Substitutions in an antibody Fv against a DUF2218 protein

The target is a DUF2218 domain-containing protein from Sphingomonadaceae. The antibody Fv is modelled against a largely helical site that mixes basic side chains with histidines and phenylalanines.

Target sequence: MSFVSKAFVSTASGDKYVQQLIKHWSHRFETSYADGEGLVPFSDVASASFTSDPEGIRIVLRTSGAEEAETLRGVIESHLDRFAFREAPLSYTWEDGR

Starting Fv: VH: QVQLQESGPGLVKPSETLSLTCTVSGFSDEFEFYHWVRQAPGKGLEWLGVINGGGDAGYNTPFTSRLTISVDTSKNQFSLKLSSVTAADTAVYYCAREDDPAFEHWGQGTLVTVSS VL: EIVLTQSPDFQSVTPKEKVTITCRASQSVYIALHWYQQKPDQSPKLLIKHASELMSGIPSRFSGSGSGTDFTLTINSLEAEDAATYYCQQTYGGLLTFGQGTKLEIK

Structure prediction before any mutation:
Amino acid sequence: MSFVSKAFVSTASGDKYVQQLIKHWSHRFETSYADGEGLVPFSDVASASFTSDPEGIRIVLRTSGAEEAETLRGVIESHLDRFAFREAPLSYTWEDGR
Amino acid sequence: QVQLQESGPGLVKPSETLSLTCTVSGFSDEFEFYHWVRQAPGKGLEWLGVINGGGDAGYNTPFTSRLTISVDTSKNQFSLKLSSVTAADTAVYYCAREDDPAFEHWGQGTLVTVSS
Amino acid sequence: EIVLTQSPDFQSVTPKEKVTITCRASQSVYIALHWYQQKPDQSPKLLIKHASELMSGIPSRFSGSGSGTDFTLTINSLEAEDAATYYCQQTYGGLLTFGQGTKLEIK
């Protein structure tokens, strides 16, 4: 994994949204959820982790490069906003690493 | 694989409530999003709202006061109630399932006419 | 609300021609833009998801491109059966929207 993107999403309902998201994707991906952390392995080279607490959701997206990261940010945002429709759009501030 | 079918009355009087049900084969009761979309005669597609298997529903802004979407997972159904209808609510109503995140599966649509 | 504006509203076309339909979003939808075909008295049919991903069973003459706010559906060699209305749809926002539609007719 050569490209890492991170975001924090402020919401009081992060635990709810992460659990909904992980269950939503569990029929398509080998997801896992434990101790407030969800993992979605989109492919052999792309995965996202979602960690929630009372302040919000911390997202770590690992991809093969910047183009895939841009694609998957949009996918992540659209799905989280779907669960969070009452307060959408959520605010995403993405920061690249590496 | 997944099949959706709308059912309900085709004629509704003004000021009454339009009520439709979508029956889904292969219902995924926890994680898929199910939608209502309508199309007035000769017009474009209008998204009405969404529900997931857990019963969380969202509505397009013009409909927030009149529209209720609900789910009955034991029957593999989700439903639409649109109150206080007028002739402007005459349309073909479609149910659809969102699959990552486009609508790959649609019902056949049912025409609902609002008329005295 | 994210407004999707399609162009053109209507086009009369000859078989074998290349047809281009555009969809412009009022704000970025990244790649959460999808294309549907609707023939008279039928339900919409998903052609392309995520701007460029062609659905299984859809002829390869259909293609999609774009990201952000500007998207294009292309039919490389139009066939008579492609006469239909085409809609773009965005699913990025919490309030989903469709474009107003583009009707293609055969000359």

Binder residues carry H: (heavy chain) or L: (light chain), target residues have no prefix, and numbering is sequential along each chain. All structures and binding effects come from computation, not experiment. Each design is made from, and compared with, the best so far, called the working design.

Design 1. L:Y30W replaces a CDR-L1 tyrosine that rests against E70 and G74. The substitution is predicted to be affinity-reducing and is dropped. No reliable pose emerges, so contacts cannot explain the loss, although the larger indole may be hard to accommodate.

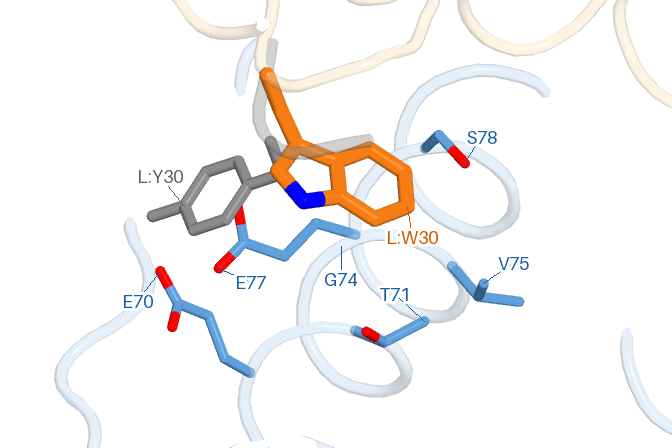
L:Y30W near E70, G74 and E77, with the old side chain gray, the new one orange and target residues blue. In every panel, a dashed line is a polar contact in that particular model; some don't hold up in repeat predictions, and the text doesn't count them.

Design 2. L:Y30H puts a smaller ring in place of the same tyrosine beside E70 and G74. As a result, predicted affinity holds, and the working design is unchanged. Histidine keeps the G74 contact and hydrogen-bonds to E70, which plausibly offsets the lost packing.

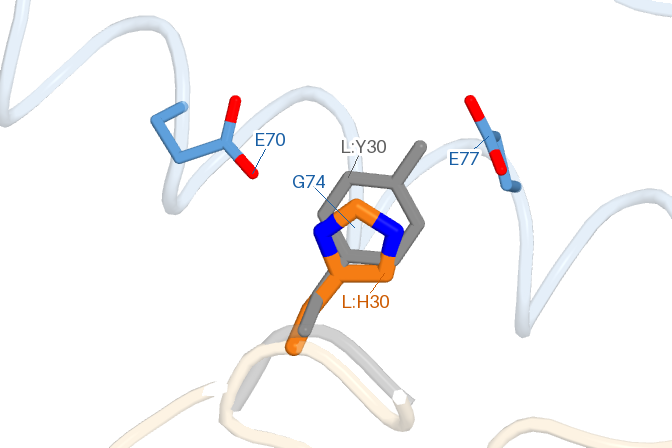
L:Y30H with E70, G74 and E77.

Design 3. L:I31Y/L:L96Q alters a CDR-L1 isoleucine touching T71 and a CDR-L3 leucine that grazes R82. Given this pair, the binder is expected to bind worse, so neither is kept. The pose is uncertain, and the loss cannot be assigned to either substitution.

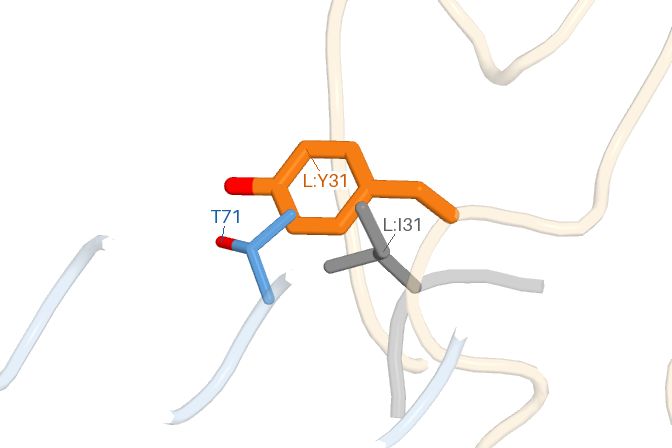
L:I31Y with T71.

Design 4. H:F33L removes a CDR-H1 ring that lies against H24, R82 and F83. For this variant, computed affinity holds steady, and phenylalanine stays. Leucine retains only the F83 contact, while H:D29 comes to rest on K23. The aromatic ring therefore appears dispensable.

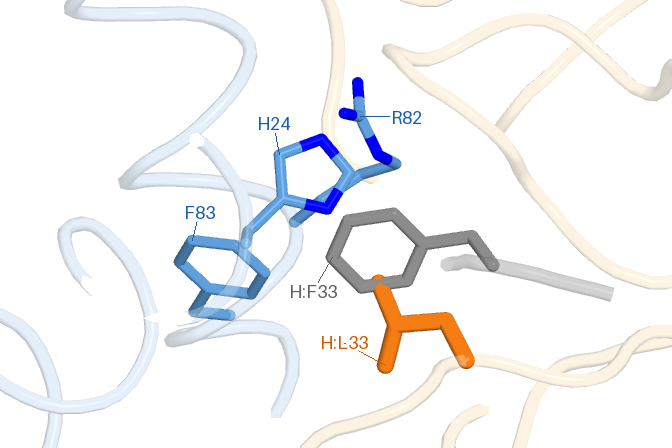
H:F33L with H24, R82 and F83.

Design 5. H:F33Q exchanges that same ring, beside H24, R82 and F83, for an amide. The substitution is predicted to be affinity-enhancing and enters the working design. Glutamine hydrogen-bonds to the R82 backbone and lies against F85. Elsewhere, H:D29 forms a salt bridge with K23, H:F31 trades its K23 contact for a backbone hydrogen bond to Q20, and L:T91 loses its bond to R82. The gain may reflect a side-chain hydrogen bond that neither phenylalanine nor leucine can offer.

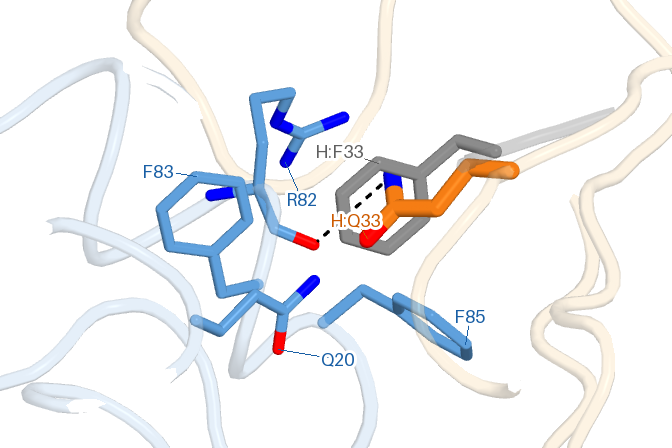
H:F33Q with Q20, R82, F83 and F85, the old binder overlaid on the new pose.

Design 6. H:N52T changes a CDR-H2 asparagine at the edge of F85. As a result, modelled affinity decreases, and asparagine is retained. Threonine packs against F85, but H:D56 loses its own contact with that ring, and the H:D29–K23 salt bridge and H:F31–Q20 hydrogen bond disappear. These losses probably outweigh the gains, which include a hydrogen bond from H:Q33 to R82.

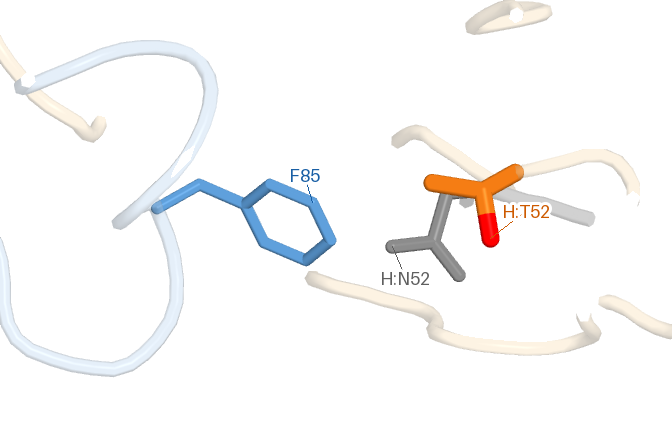
H:N52T with F85.

Design 7. H:P101L replaces a CDR-H3 proline that contacts H79 and R82. With this substitution the binder is expected to bind better, and it is carried forward. Leucine keeps both contacts and reaches S78, while H:F31 regains K23 and gives up its hydrogen bond to Q20. The longer nonpolar side chain likely covers this helix more fully.

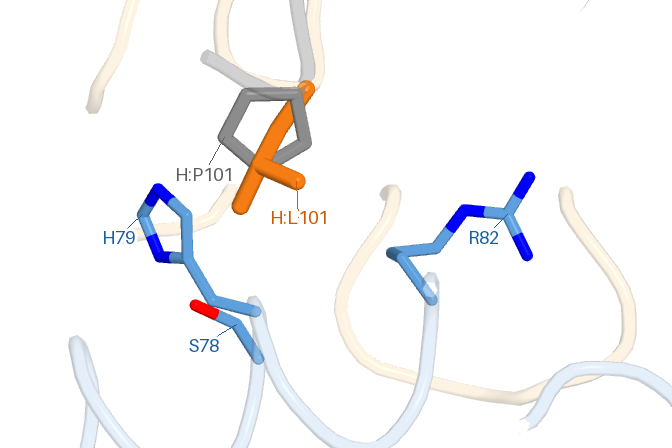
H:P101L with S78, H79 and R82.

Design 8. L:L96R puts a positive charge where the CDR-L3 leucine now leans on R82. For this variant, predicted affinity declines, and leucine stays. The new arginine sits close to R82, suggesting repulsion that an added contact between L:I31 and T71 does not offset.

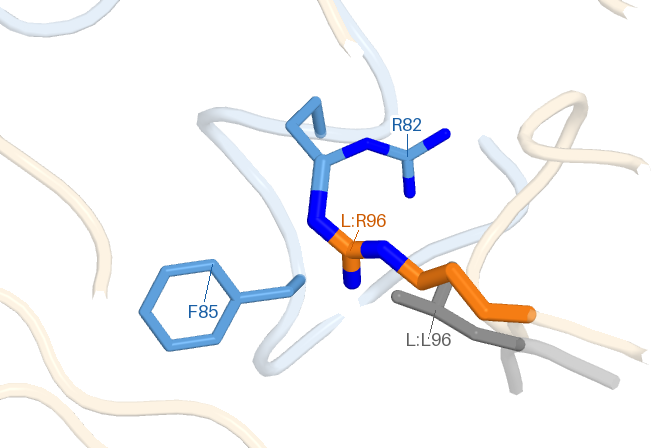
L:L96R with R82 and F85.

Design 9. H:Q33R/H:L101E replaces the glutamine that bonds to R82 and touches F85, together with the leucine covering S78, H79 and R82. The pair is predicted to be strongly affinity-reducing and is discarded. The model settles on no dependable pose. Arginine may repel R82 and glutamate may be costly to bury, but their effects are not separated.

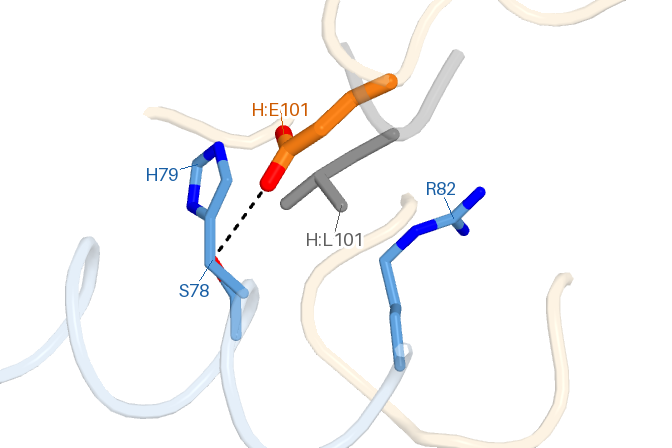
H:L101E with S78, H79 and R82.

Design 10. L:G94Y adds a ring to a CDR-L3 glycine that only brushes R82 and A88. After this change, computed affinity holds, and glycine is kept. Tyrosine reaches A88 and P89, but H:D100 loses a hydrogen bond to H79 and L:Y92 no longer packs against E77. The gains and losses seem to cancel.

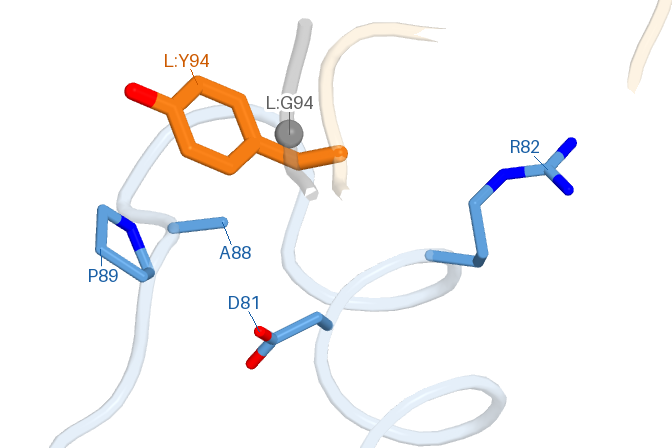
L:G94Y with D81, R82, A88 and P89.

Design 11. L:L96K swaps the leucine against R82 for lysine. Given this substitution, the binder is expected to bind far worse, and it is rejected. Lysine finds no stable partner on the target, although H:Q33 and H:E98 gain packing against R82. As with arginine, a positive charge seems a poor replacement for nonpolar contact, but the contacts do not explain why this loss is larger.

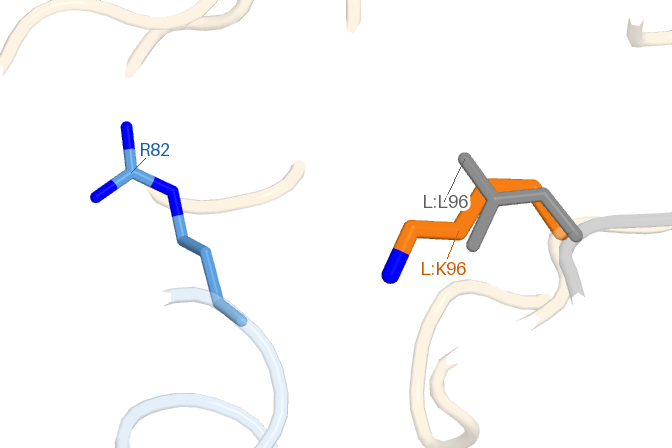
L:L96K with R82.

Design 12. H:F31L shrinks a CDR-H1 phenylalanine lying across Q20 and K23. For this variant, modelled affinity declines, so phenylalanine remains. Leucine contacts K23 and H24, and the H:D29–K23 salt bridge is lost. The broad ring may fit this helix better and help position the neighbouring loop residues.

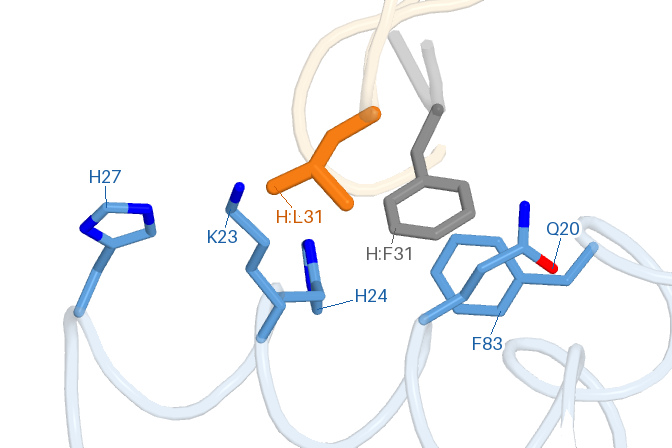
H:F31L with Q20, K23 and H24.

Design 13. H:N52D/L:A32D places aspartates in CDR-H2 and CDR-L1, where the old residues scarcely reach F85 and S78, respectively. The pair is predicted to be strongly affinity-enhancing, and both join the working design. H:D52 forms a salt bridge with K16 and lies against F85, while L:D32 hydrogen-bonds to H79. The pose shifts: H:F31 meets K16 and H:L101 meets H24 and F83, while H:D29 and H:F31 stop packing against K23 and H:Q33 loses its bond to the R82 backbone. Carboxylates probably suit this basic surface, though neither substitution can be credited alone.

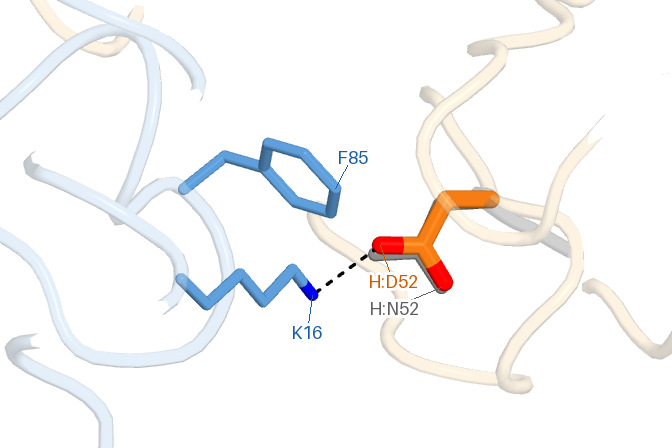
H:N52D with K16 and F85, the old binder overlaid on the new pose.

Design 14. L:I31Q/L:L96S puts polar residues in place of the isoleucine, now against R28, and the leucine against R82. As a result, predicted affinity decreases sharply, and both are dropped. Neither new side chain holds a contact with the target. L:Y92 also leaves V75, and the backbone bond between L:G93 and S78 breaks, suggesting that the pair loosens the light chain's fit.

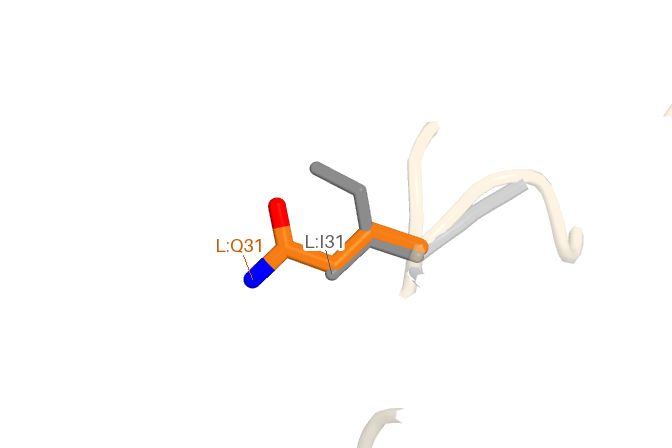
L:I31Q, the old binder overlaid on the new pose, with no target residue near enough to draw.

Design 15. L:I31T changes only the isoleucine against R28. With threonine there, the binder is expected to bind worse, and isoleucine stays. The hydroxyl hydrogen-bonds to R28, but this bond competes with water and is apparently worth less than the packing it replaces.

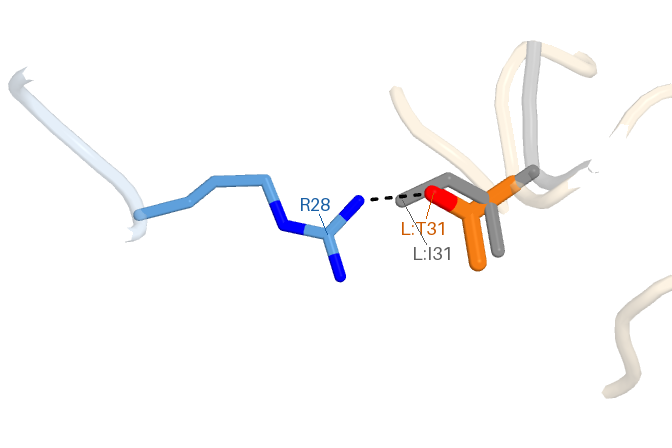
L:I31T with R28.

Design 16. L:I31W enlarges the same residue beside R28. For this variant, computed affinity declines steeply, and it is not adopted. Tryptophan lies against T71 and V75 instead. New contacts form with G74, S78 and H79, but H:L101 leaves H24 and F83, and H:D56 loses its packing against R86. The bulky ring likely draws the interface into a poorer arrangement.

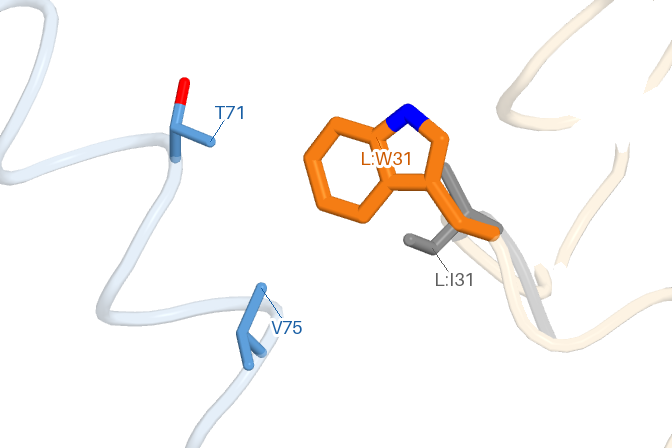
L:I31W with T71 and V75, the old binder overlaid on the new pose.

Design 17. L:G93S adds a side chain to a CDR-L3 glycine whose backbone hydrogen-bonds to that of S78. The substitution is predicted to be affinity-reducing and is not kept. Serine loses that bond and only skims R82, and L:Y92 leaves V75. A new H:E32–K23 salt bridge and L:T91–R82 hydrogen bond do not compensate, perhaps because glycine allows a closer backbone approach.

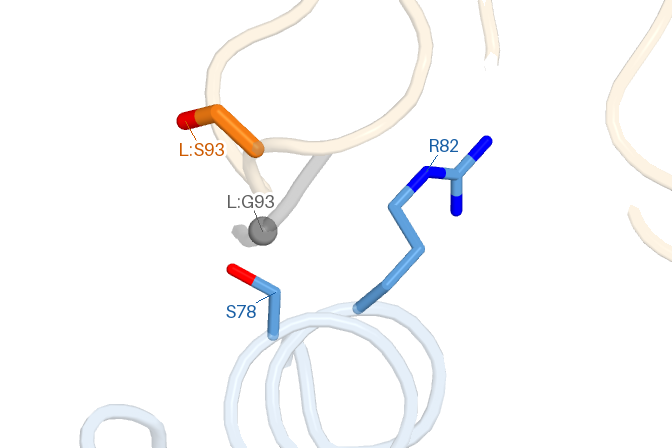
L:G93S with S78 and R82.

The best overall is design 13, which carries H:F33Q/H:N52D/H:P101L/L:A32D. Its interface is modelled with confidence, and it is predicted to bind far better than the starting Fv.

Final Fv: VH: QVQLQESGPGLVKPSETLSLTCTVSGFSDEFEQYHWVRQAPGKGLEWLGVIDGGGDAGYNTPFTSRLTISVDTSKNQFSLKLSSVTAADTAVYYCAREDDLAFEHWGQGTLVTVSS VL: EIVLTQSPDFQSVTPKEKVTITCRASQSVYIDLHWYQQKPDQSPKLLIKHASELMSGIPSRFSGSGSGTDFTLTINSLEAEDAATYYCQQTYGGLLTFGQGTKLEIK

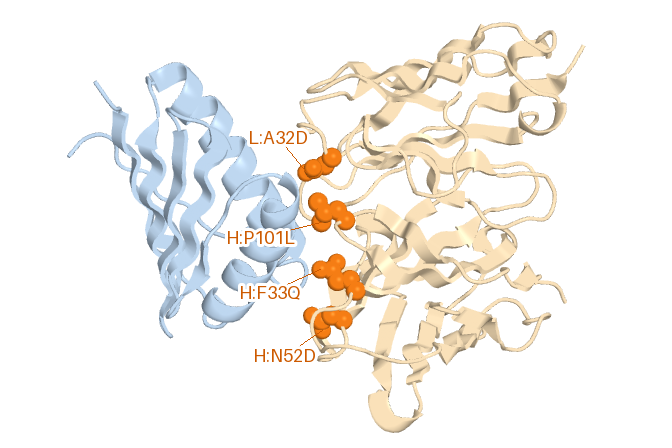
The final complex, with the target pale blue, the binder pale orange and side chains that differ from the start as orange spheres.

Against this target, the predictions favor acidic residues facing the basic side chains and histidines. H:D52 and H:D56 pair with K16, H:D56 also with R86, and H:E98 with R82. H:D100 hydrogen-bonds to H24 and H27, and L:D32 to H79. Of these, only H:D52 and L:D32 are tested, and only together.

Around R82, they favor a neutral hydrogen-bonding amide at H:33 and leucines at H:101 and L:96. Elsewhere they favor an aromatic ring at H:31, a medium-sized nonpolar residue at L:31 and glycine at L:93. L:Y30 and L:Y92 cover V75 and H79, and before the pose shifts, histidine at L:30 and tyrosine at L:94 are tolerated without benefit.

The predictions disfavor positive charge at L:96, tryptophan at L:30 or L:31, and trading the packing at L:31 for a hydrogen bond. Polar replacements at L:96 and charges at H:33 and H:101 also fare poorly, though that evidence comes only from paired substitutions.